Researcher: The target is a carrier domain-containing protein from Archangium.

Target sequence: MSARSTEDIQRWLVERVAGFLELTPTDIDVRAPFQHYGLDSMEQLRVIGELETWLQRELDETLLRQYPTIESVAAFLSKAA

Starting minibinder: SELSEEEAAIYRVLYRALRRAARRDPGGEELREVYEEYRPRLSENGSPVLLEAFEEAYEFLRAEELRRAQ

Predicted complex (target, then binder):
Amino acid sequence: MSARSTEDIQRWLVERVAGFLELTPTDIDVRAPFQHYGLDSMEQLRVIGELETWLQRELDETLLRQYPTIESVAAFLSKAA
Amino acid sequence: SELSEEEAAIYRVLYRALRRAARRDPGGEELREVYEEYRPRLSENGSPVLLEAFEEAYEFLRAEELRRAQ
Repeated sequence: MSARSTEDIQRWLVERVAGFLELTPTDIDVRAPFQHYGLDSMEQLRVIGELETWLQRELDETLLRQYPTIESVAAFLSKAA
Repeated sequence: SELSEEEAAIYRVLYRALRRAARRDPGGEELREVYEEYRPRLSENGSPVLLEAFEEAYEFLRAEELRRAQ
């Protein structure tokens, strides 16, 4: 499968996280930890499951704990293609 | 009752976590640790259908591990 760029993955994650939190995308700081926004473990699993569908990849359930910001996880996912 | 597409995505991630834990630790300790980490969240914030599926997956894997331990 073709890889998604870091920028594409960041944009996708910004939209999803903003949606879960009922914020606008401009309220999301990609450098802030997911804990900053109060993204709970169920929301994290939902994000991981949606990422799996979008990227067509299996992802570890601890992914967002290992890469705790949108910036860091997007960088990881774009390189592991 | 059937899982929604969103619930199915969550279920896949959780089932893999349970299965990997069971394989790493045949004694079942890691399997139970994963179960105990997520069950309260599913009970509080998840759907009844997803919680039931998760509990069934756990019981299935626990039974397999107990059989192998004999």

Modeller: None of these binders has been made or tested; all structures and binding effects are predictions.

Researcher: Binder Leu14 rests on target Leu45, and binder Glu37 forms a salt bridge with target Arg65. With p.Leu14Lys/p.Glu37Ser, does the binder become less sticky?

Modeller: Yes, it is predicted to be less sticky, so the start remains the working design. No reliable pose emerges. Putting a charge against leucine and removing a bridging carboxylate could each contribute.

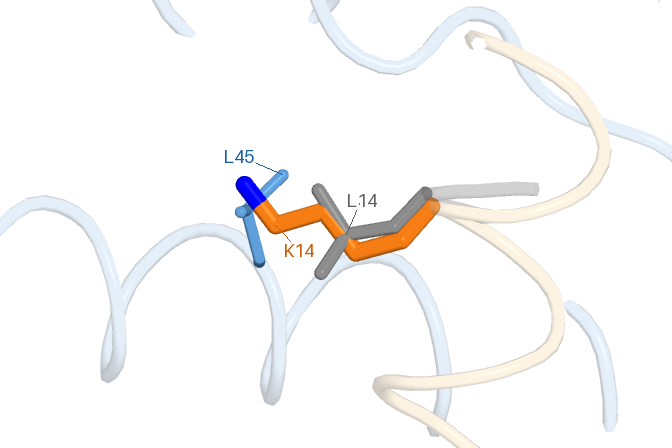
Binder p.Leu14Lys beside target Leu45, with the old side chain gray, the new one orange and the target blue. Only one of the repeated predictions is pictured each time, with dashes for its possible hydrogen bonds; a bond that most other predictions lack is treated as absent in the text.

Researcher: Binder Arg12 pairs with target Glu52 and hydrogen-bonds to target Thr53, while binder Val34 has no steady contact. Is p.Arg12Gln/p.Val34Lys deleterious to binding?

Modeller: No, it is predicted to be highly advantageous and becomes the working design. Gln12 hydrogen-bonds to target Glu52 and the target's Gly49 backbone, and Lys34 bridges to target Glu61. Binder Arg19 gains target Glu58, while binder Arg16 and Arg20 lose target Leu59 and Asp60, respectively. Both new side chains plausibly suit this acidic surface, but their contributions cannot be separated.

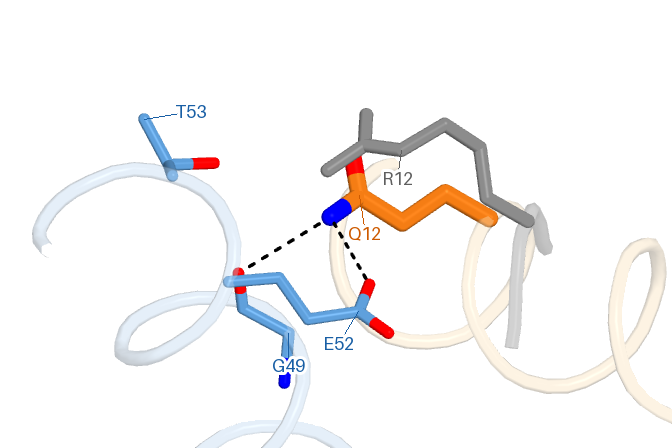
Binder p.Arg12Gln with target Gly49, Glu52 and Thr53.

Researcher: Binder Gln12 makes those hydrogen bonds, and binder Arg16 bridges target Glu52 and Glu58. Will the target be bound less tightly after p.Gln12Asn/p.Arg16Val?

Modeller: Yes, far less tightly in the prediction, with no dependable pose. Asparagine may be too short for glutamine's bonds, and valine cannot form salt bridges.

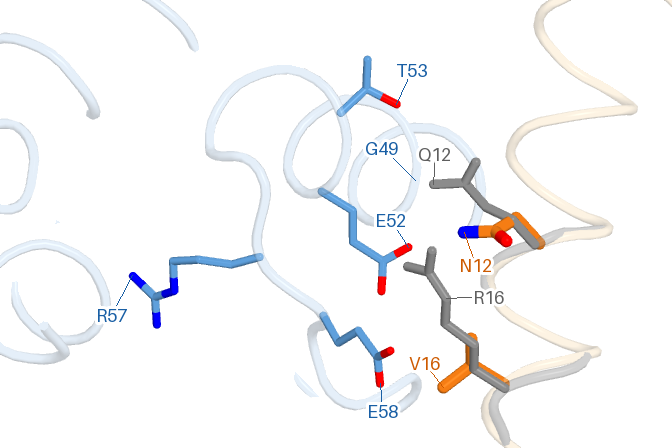
Binder p.Gln12Asn/p.Arg16Val laid onto the working design's pose, near target Gly49, Glu52 and Glu58.

Researcher: Binder Lys34 pairs with target Glu61. Would p.Lys34Arg be preferred over the working design?

Modeller: No, the working design is predicted to bind better. Arg34 only grazes target Glu61, although binder Gln12 gains packing against target Gly49. The charge is unchanged, so lysine's smaller tip probably fits this bridge better.

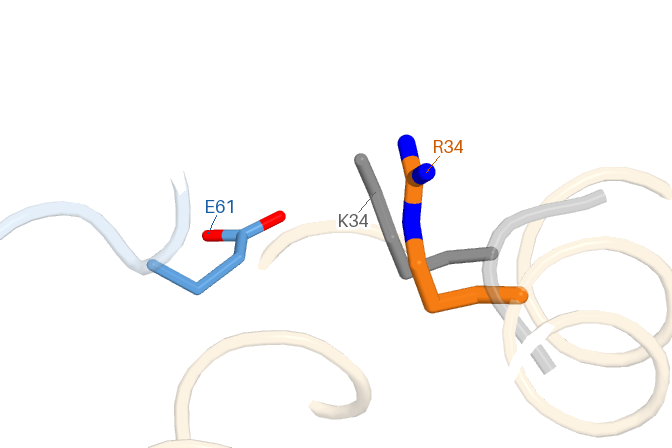
Binder p.Lys34Arg beside target Glu61.

Researcher: Binder Ala9 sits on target Gly49, and binder Leu14 on target Leu45. Should p.Ala9Thr/p.Leu14Ile be considered a downgrade?

Modeller: Yes, a predicted downgrade. Both contacts persist and Thr9 also reaches target Arg46, but binder Gln12 loses both hydrogen bonds. Side chains that branch next to the backbone may disturb the fit between the helices.

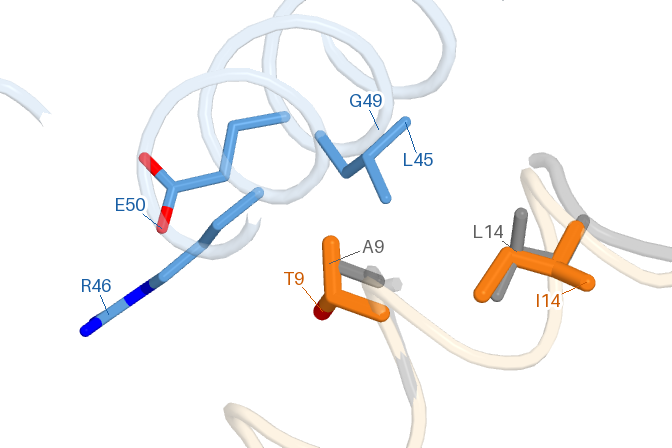
Binder p.Ala9Thr/p.Leu14Ile with target Leu45, Arg46 and Gly49.

Researcher: Binder Arg41 lies against target Ser41 and Met42, near the like-charged target Arg65, and binder Gln12 bonds to target Gly49 and Glu52. Does p.Gln12Glu/p.Arg41Gly make the binder less sticky?

Modeller: Yes, less sticky as modelled. Glu12 has no stable partner and Gly41 hardly reaches target Met42. Binder Arg19 loses its bridge, and binder Glu6 sits near target Glu50. The acidic surface may repel Glu12, while glycine gives up packing and may loosen the second helix.

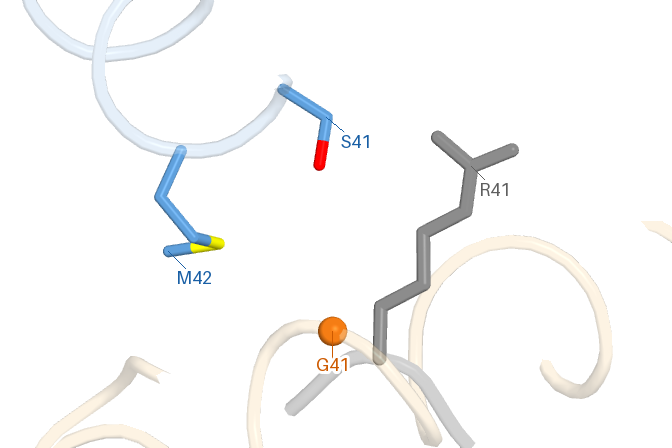
Binder p.Arg41Gly with target Ser41 and Met42.

Researcher: Binder Ala9 touches target Gly49, and binder Arg20 pairs with target Glu61. Is p.Ala9Ser/p.Arg20Lys deleterious?

Modeller: Yes, it is predicted to be deleterious. Ser9 keeps its contact, and Lys20 switches to target Asp60. Binder Gln12 loses its bond to the target backbone, and binder Arg19 its bridge. Either mutation might nudge the first helix out of place.

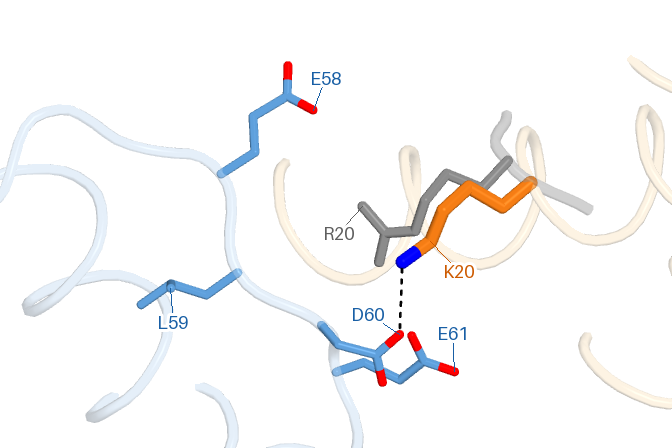
Binder p.Arg20Lys beside the target loop from Glu58 to Glu61.

Researcher: Binder Arg16 bridges target Glu52 and Glu58 and lies against the latter. Will the target be bound less tightly after p.Arg16Val alone?

Modeller: Yes, predicted binding is far weaker, and no trustworthy pose results. This isolates position 16, and suggests that it needs a long, positive side chain to reach the target's glutamates.

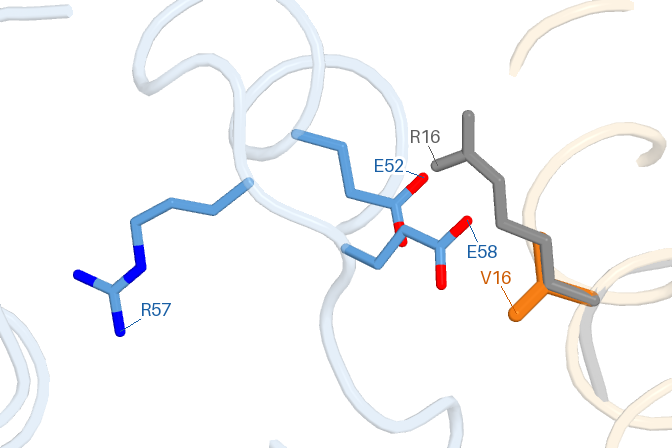
Binder p.Arg16Val with target Glu52, Arg57 and Glu58.

Researcher: Binder Glu6 both packs and forms a salt bridge with target Arg46. Would the p.Glu6Pro candidate be preferred?

Modeller: Yes, it is predicted to bind better and becomes the working design. Pro6 keeps the packing without the bridge. Proline is often tolerated in a helix's first turn and may stiffen it here, though the contacts alone do not explain the gain.

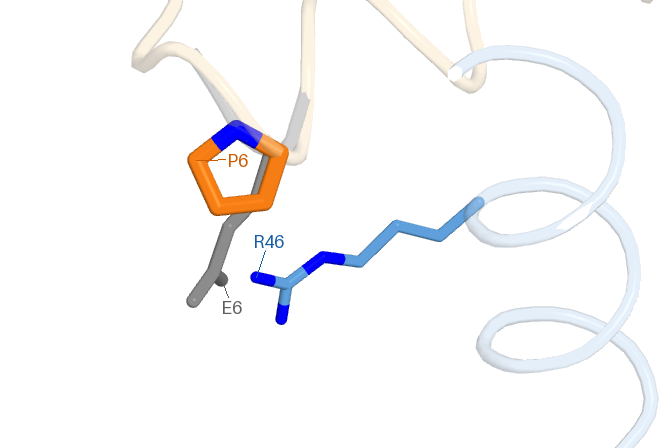
Binder p.Glu6Pro beside target Arg46.

Researcher: Binder Arg20 still pairs with target Glu61. Is p.Arg20Met a downgrade?

Modeller: No, essentially a lateral move in the prediction, and it is not kept. Met20 has no lasting contact. Binder Arg16 and Arg19 lose their bridges to target Glu58, while Arg16 gains a bond to the target's Leu59 backbone. The Arg20 bridge seems dispensable, perhaps because binder Lys34 also engages target Glu61.

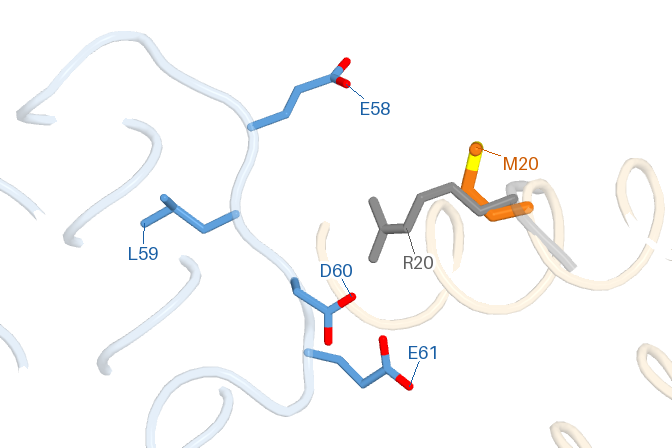
Binder p.Arg20Met with target Glu58, Leu59, Asp60 and Glu61.

Researcher: Binder Ala9 now touches target Arg46 and Gly49, and binder Val13 touches target Ile48 and Glu61. With p.Ala9Ser/p.Val13Ile, does the binder become less sticky?

Modeller: Yes, it is computed to be far less sticky. Ser9 keeps only target Gly49, and Ile13 adds target Glu52. Binder Arg16 gains the target's Leu59 backbone, but binder Gln12 loses both hydrogen bonds and binder Arg19 its bridge. Extra bulk or polarity may spoil a close fit.

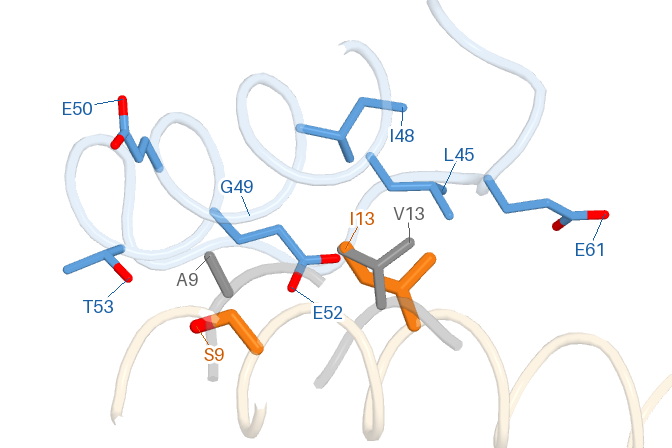
Binder p.Ala9Ser/p.Val13Ile with target Ile48, Gly49, Glu52 and Glu61.

Researcher: Binder Ile10 nestles among target Met42, Leu45 and Arg46, while binder Gln12 holds target Gly49 and Glu52. Is p.Ile10Tyr/p.Gln12Arg deleterious?

Modeller: Yes, severely so in the prediction. Tyr10 loses target Met42, and Arg12 trades glutamine's contacts for a bridge to target Glu52. Binder Pro6 and Ala9 leave target Arg46, and binder Leu14 leaves target Leu45, despite new contacts from binder Val13, Arg16 and Arg20. The ring may be too large, but the change at position 12 could share the blame.

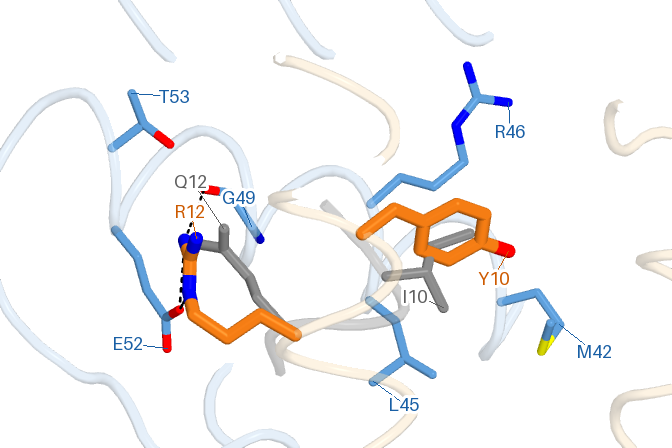
Binder p.Ile10Tyr/p.Gln12Arg with target Met42, Leu45, Arg46 and Glu52.

Researcher: Binder Gln12 rests on target Gly49 and hydrogen-bonds to its backbone and to target Glu52. Will binding be less tight after p.Gln12Asp?

Modeller: Yes, it is expected to be less tight. Asp12 finds no steady partner, and binder Ala9 loses target Arg46. Aspartate is shorter, negative and lacks the amide's hydrogen-bond donor, which probably suits neither of glutamine's partners.

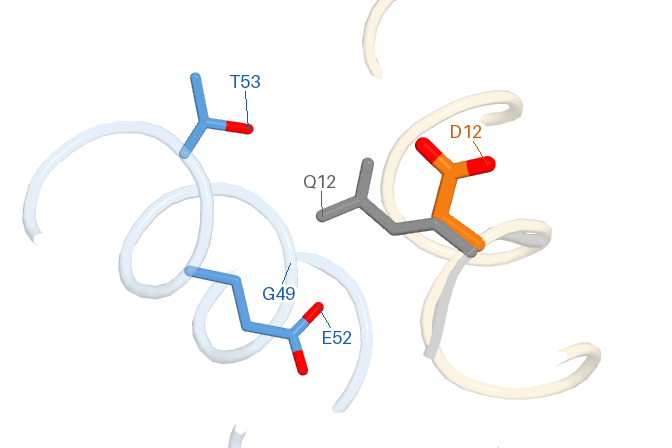
Binder p.Gln12Asp with target Gly49, Glu52 and Thr53.

Researcher: Binder Arg41 and Leu42 both touch target Met42, with Arg41 close to target Arg65. Would p.Arg41Gln/p.Leu42Ile be preferred?

Modeller: Yes, this candidate is predicted to bind better and becomes the working design. Gln41 hydrogen-bonds to target Ser41, Ile42 keeps target Met42, and binder Asn45 settles against target Asp40 and Met42. Relief of charge repulsion and better packing may both contribute.

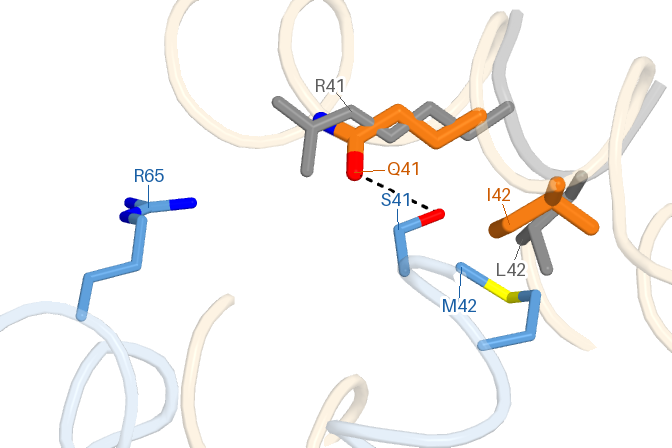
Binder p.Arg41Gln/p.Leu42Ile with target Ser41, Met42 and Arg65.

Researcher: Binder Arg20 bridges to target Glu61, and binder Ile42 meets target Met42. Should p.Arg20Ile/p.Ile42Leu count as a downgrade?

Modeller: Yes, a large predicted downgrade. Ile20 makes no steady contact. Leu42 still meets target Met42, but binder Asn45 loses both partners, while binder Ala9 and Arg16 gain contacts. Since methionine is tolerated at position 20, the lost bridge seems an insufficient explanation; isoleucine's branching there or the return to Leu42 may matter more.

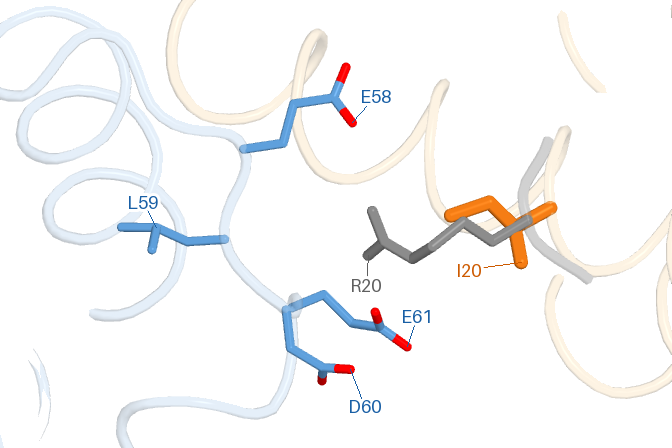
Binder p.Arg20Ile beside target residues Glu58 to Glu61.

Researcher: Binder Pro6 leans on target Arg46, and binder Gln12 bonds to target Gly49 and Glu52. Does p.Pro6Asp/p.Gln12Ser leave the binder less sticky?

Modeller: Yes, less sticky by prediction. Asp6 packs and pairs with target Arg46 but lies near the negative target Glu50, and Ser12 only brushes target Glu52. Repulsion and lost hydrogen bonds probably outweigh the new bridge.

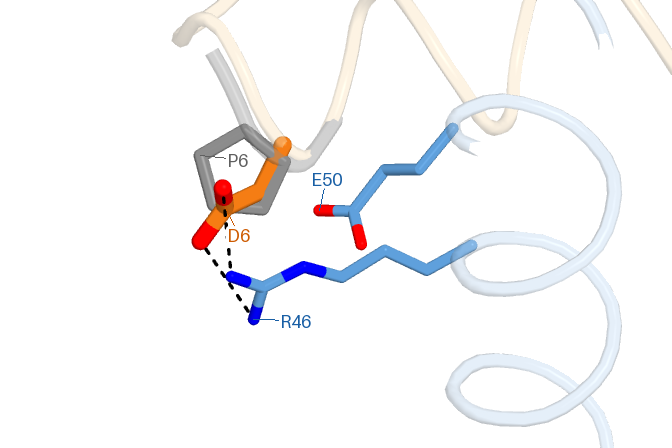
Binder p.Pro6Asp with target Arg46 and Glu50.

Researcher: Binder Glu37 pairs with target Arg65, while binder Arg62, in the third helix, has no steady target contact. Is p.Glu37Phe/p.Arg62Lys deleterious?

Modeller: No, it is predicted to be neutral, and the working design stays. Phe37 scarcely meets target Arg65 and Lys62 remains unengaged, which suggests that this bridge contributes little.

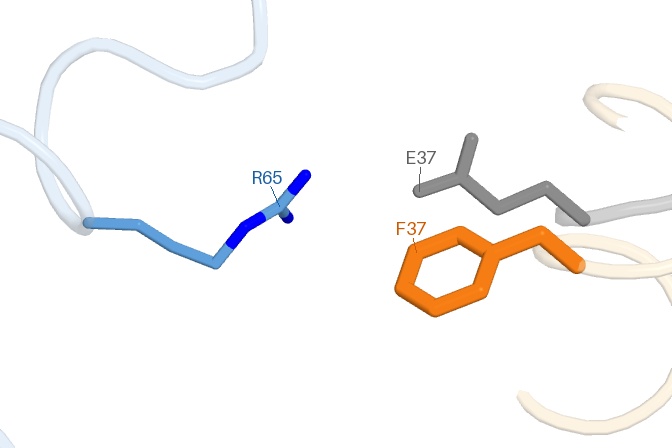
Binder p.Glu37Phe beside target Arg65.

Researcher: Binder Arg19 bridges to target Glu58, and binder Ala22 has no regular partner. Will the target be bound less tightly after p.Arg19Glu/p.Ala22Leu?

Modeller: No, about equally tightly as modelled, and the mutations are not kept. Neither new residue holds a target contact. Even charge reversal is tolerated in this pair, so the bridge is probably peripheral.

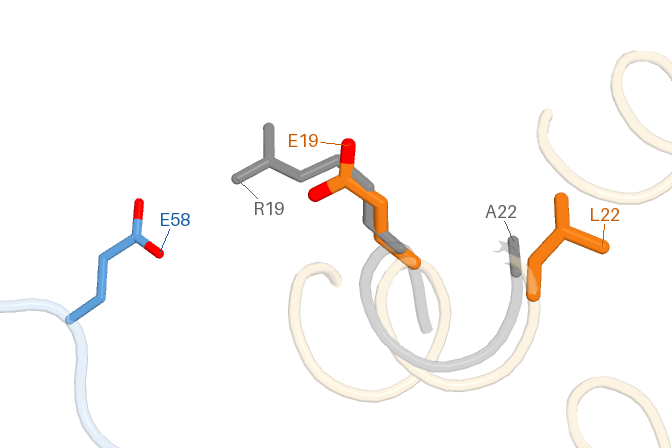
Binder p.Arg19Glu/p.Ala22Leu with target Glu58.

Researcher: Which design comes out best overall?

Modeller: The one carrying p.Glu6Pro/p.Arg12Gln/p.Val34Lys/p.Arg41Gln/p.Leu42Ile. It has a confidently modelled interface and is predicted to bind far better than the start.

Final sequence: SELSEPEAAIYQVLYRALRRAARRDPGGEELREKYEEYRPQISENGSPVLLEAFEEAYEFLRAEELRRAQ

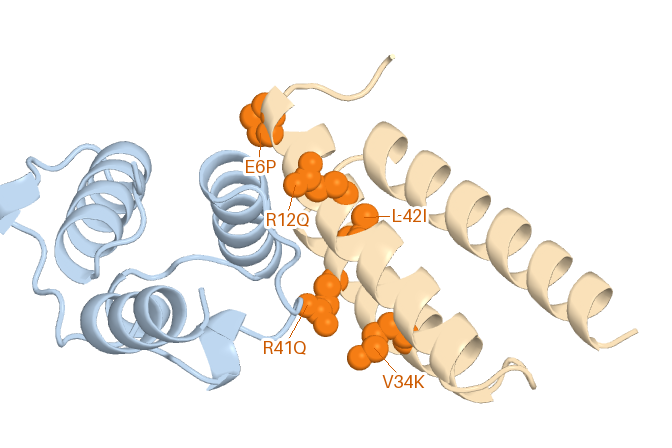
The final complex, with the target pale blue, the binder pale orange and side chains that differ from the start as orange spheres.

Researcher: What does this target want from a binder?

Modeller: The predictions favor a close-fitting first helix, with binder Ala9, Ile10, Val13 and Leu14 covering the target's surface from Met42 to Gly49, and binder Pro6 against target Arg46. Candidates that make those four aliphatic residues larger, more polar or differently branched all fare worse, though each carries two mutations.

For the acidic patch, single mutations support the binder's long, positive Arg16 at target Glu52 and Glu58, its Gln12 amide at target Gly49 and Glu52, and its Lys34, in preference to arginine, at target Glu61. Near target Ser41 and Met42, the binder's neutral Gln41 and hydrophobic Ile42 are favored as a pair.

The predictions argue against a short hydrophobic residue at binder position 16, a short or acidic one at 12, and valuing every salt bridge alike: those from binder positions 6, 19, 20 and 37 can each be lost without a predicted cost in binding.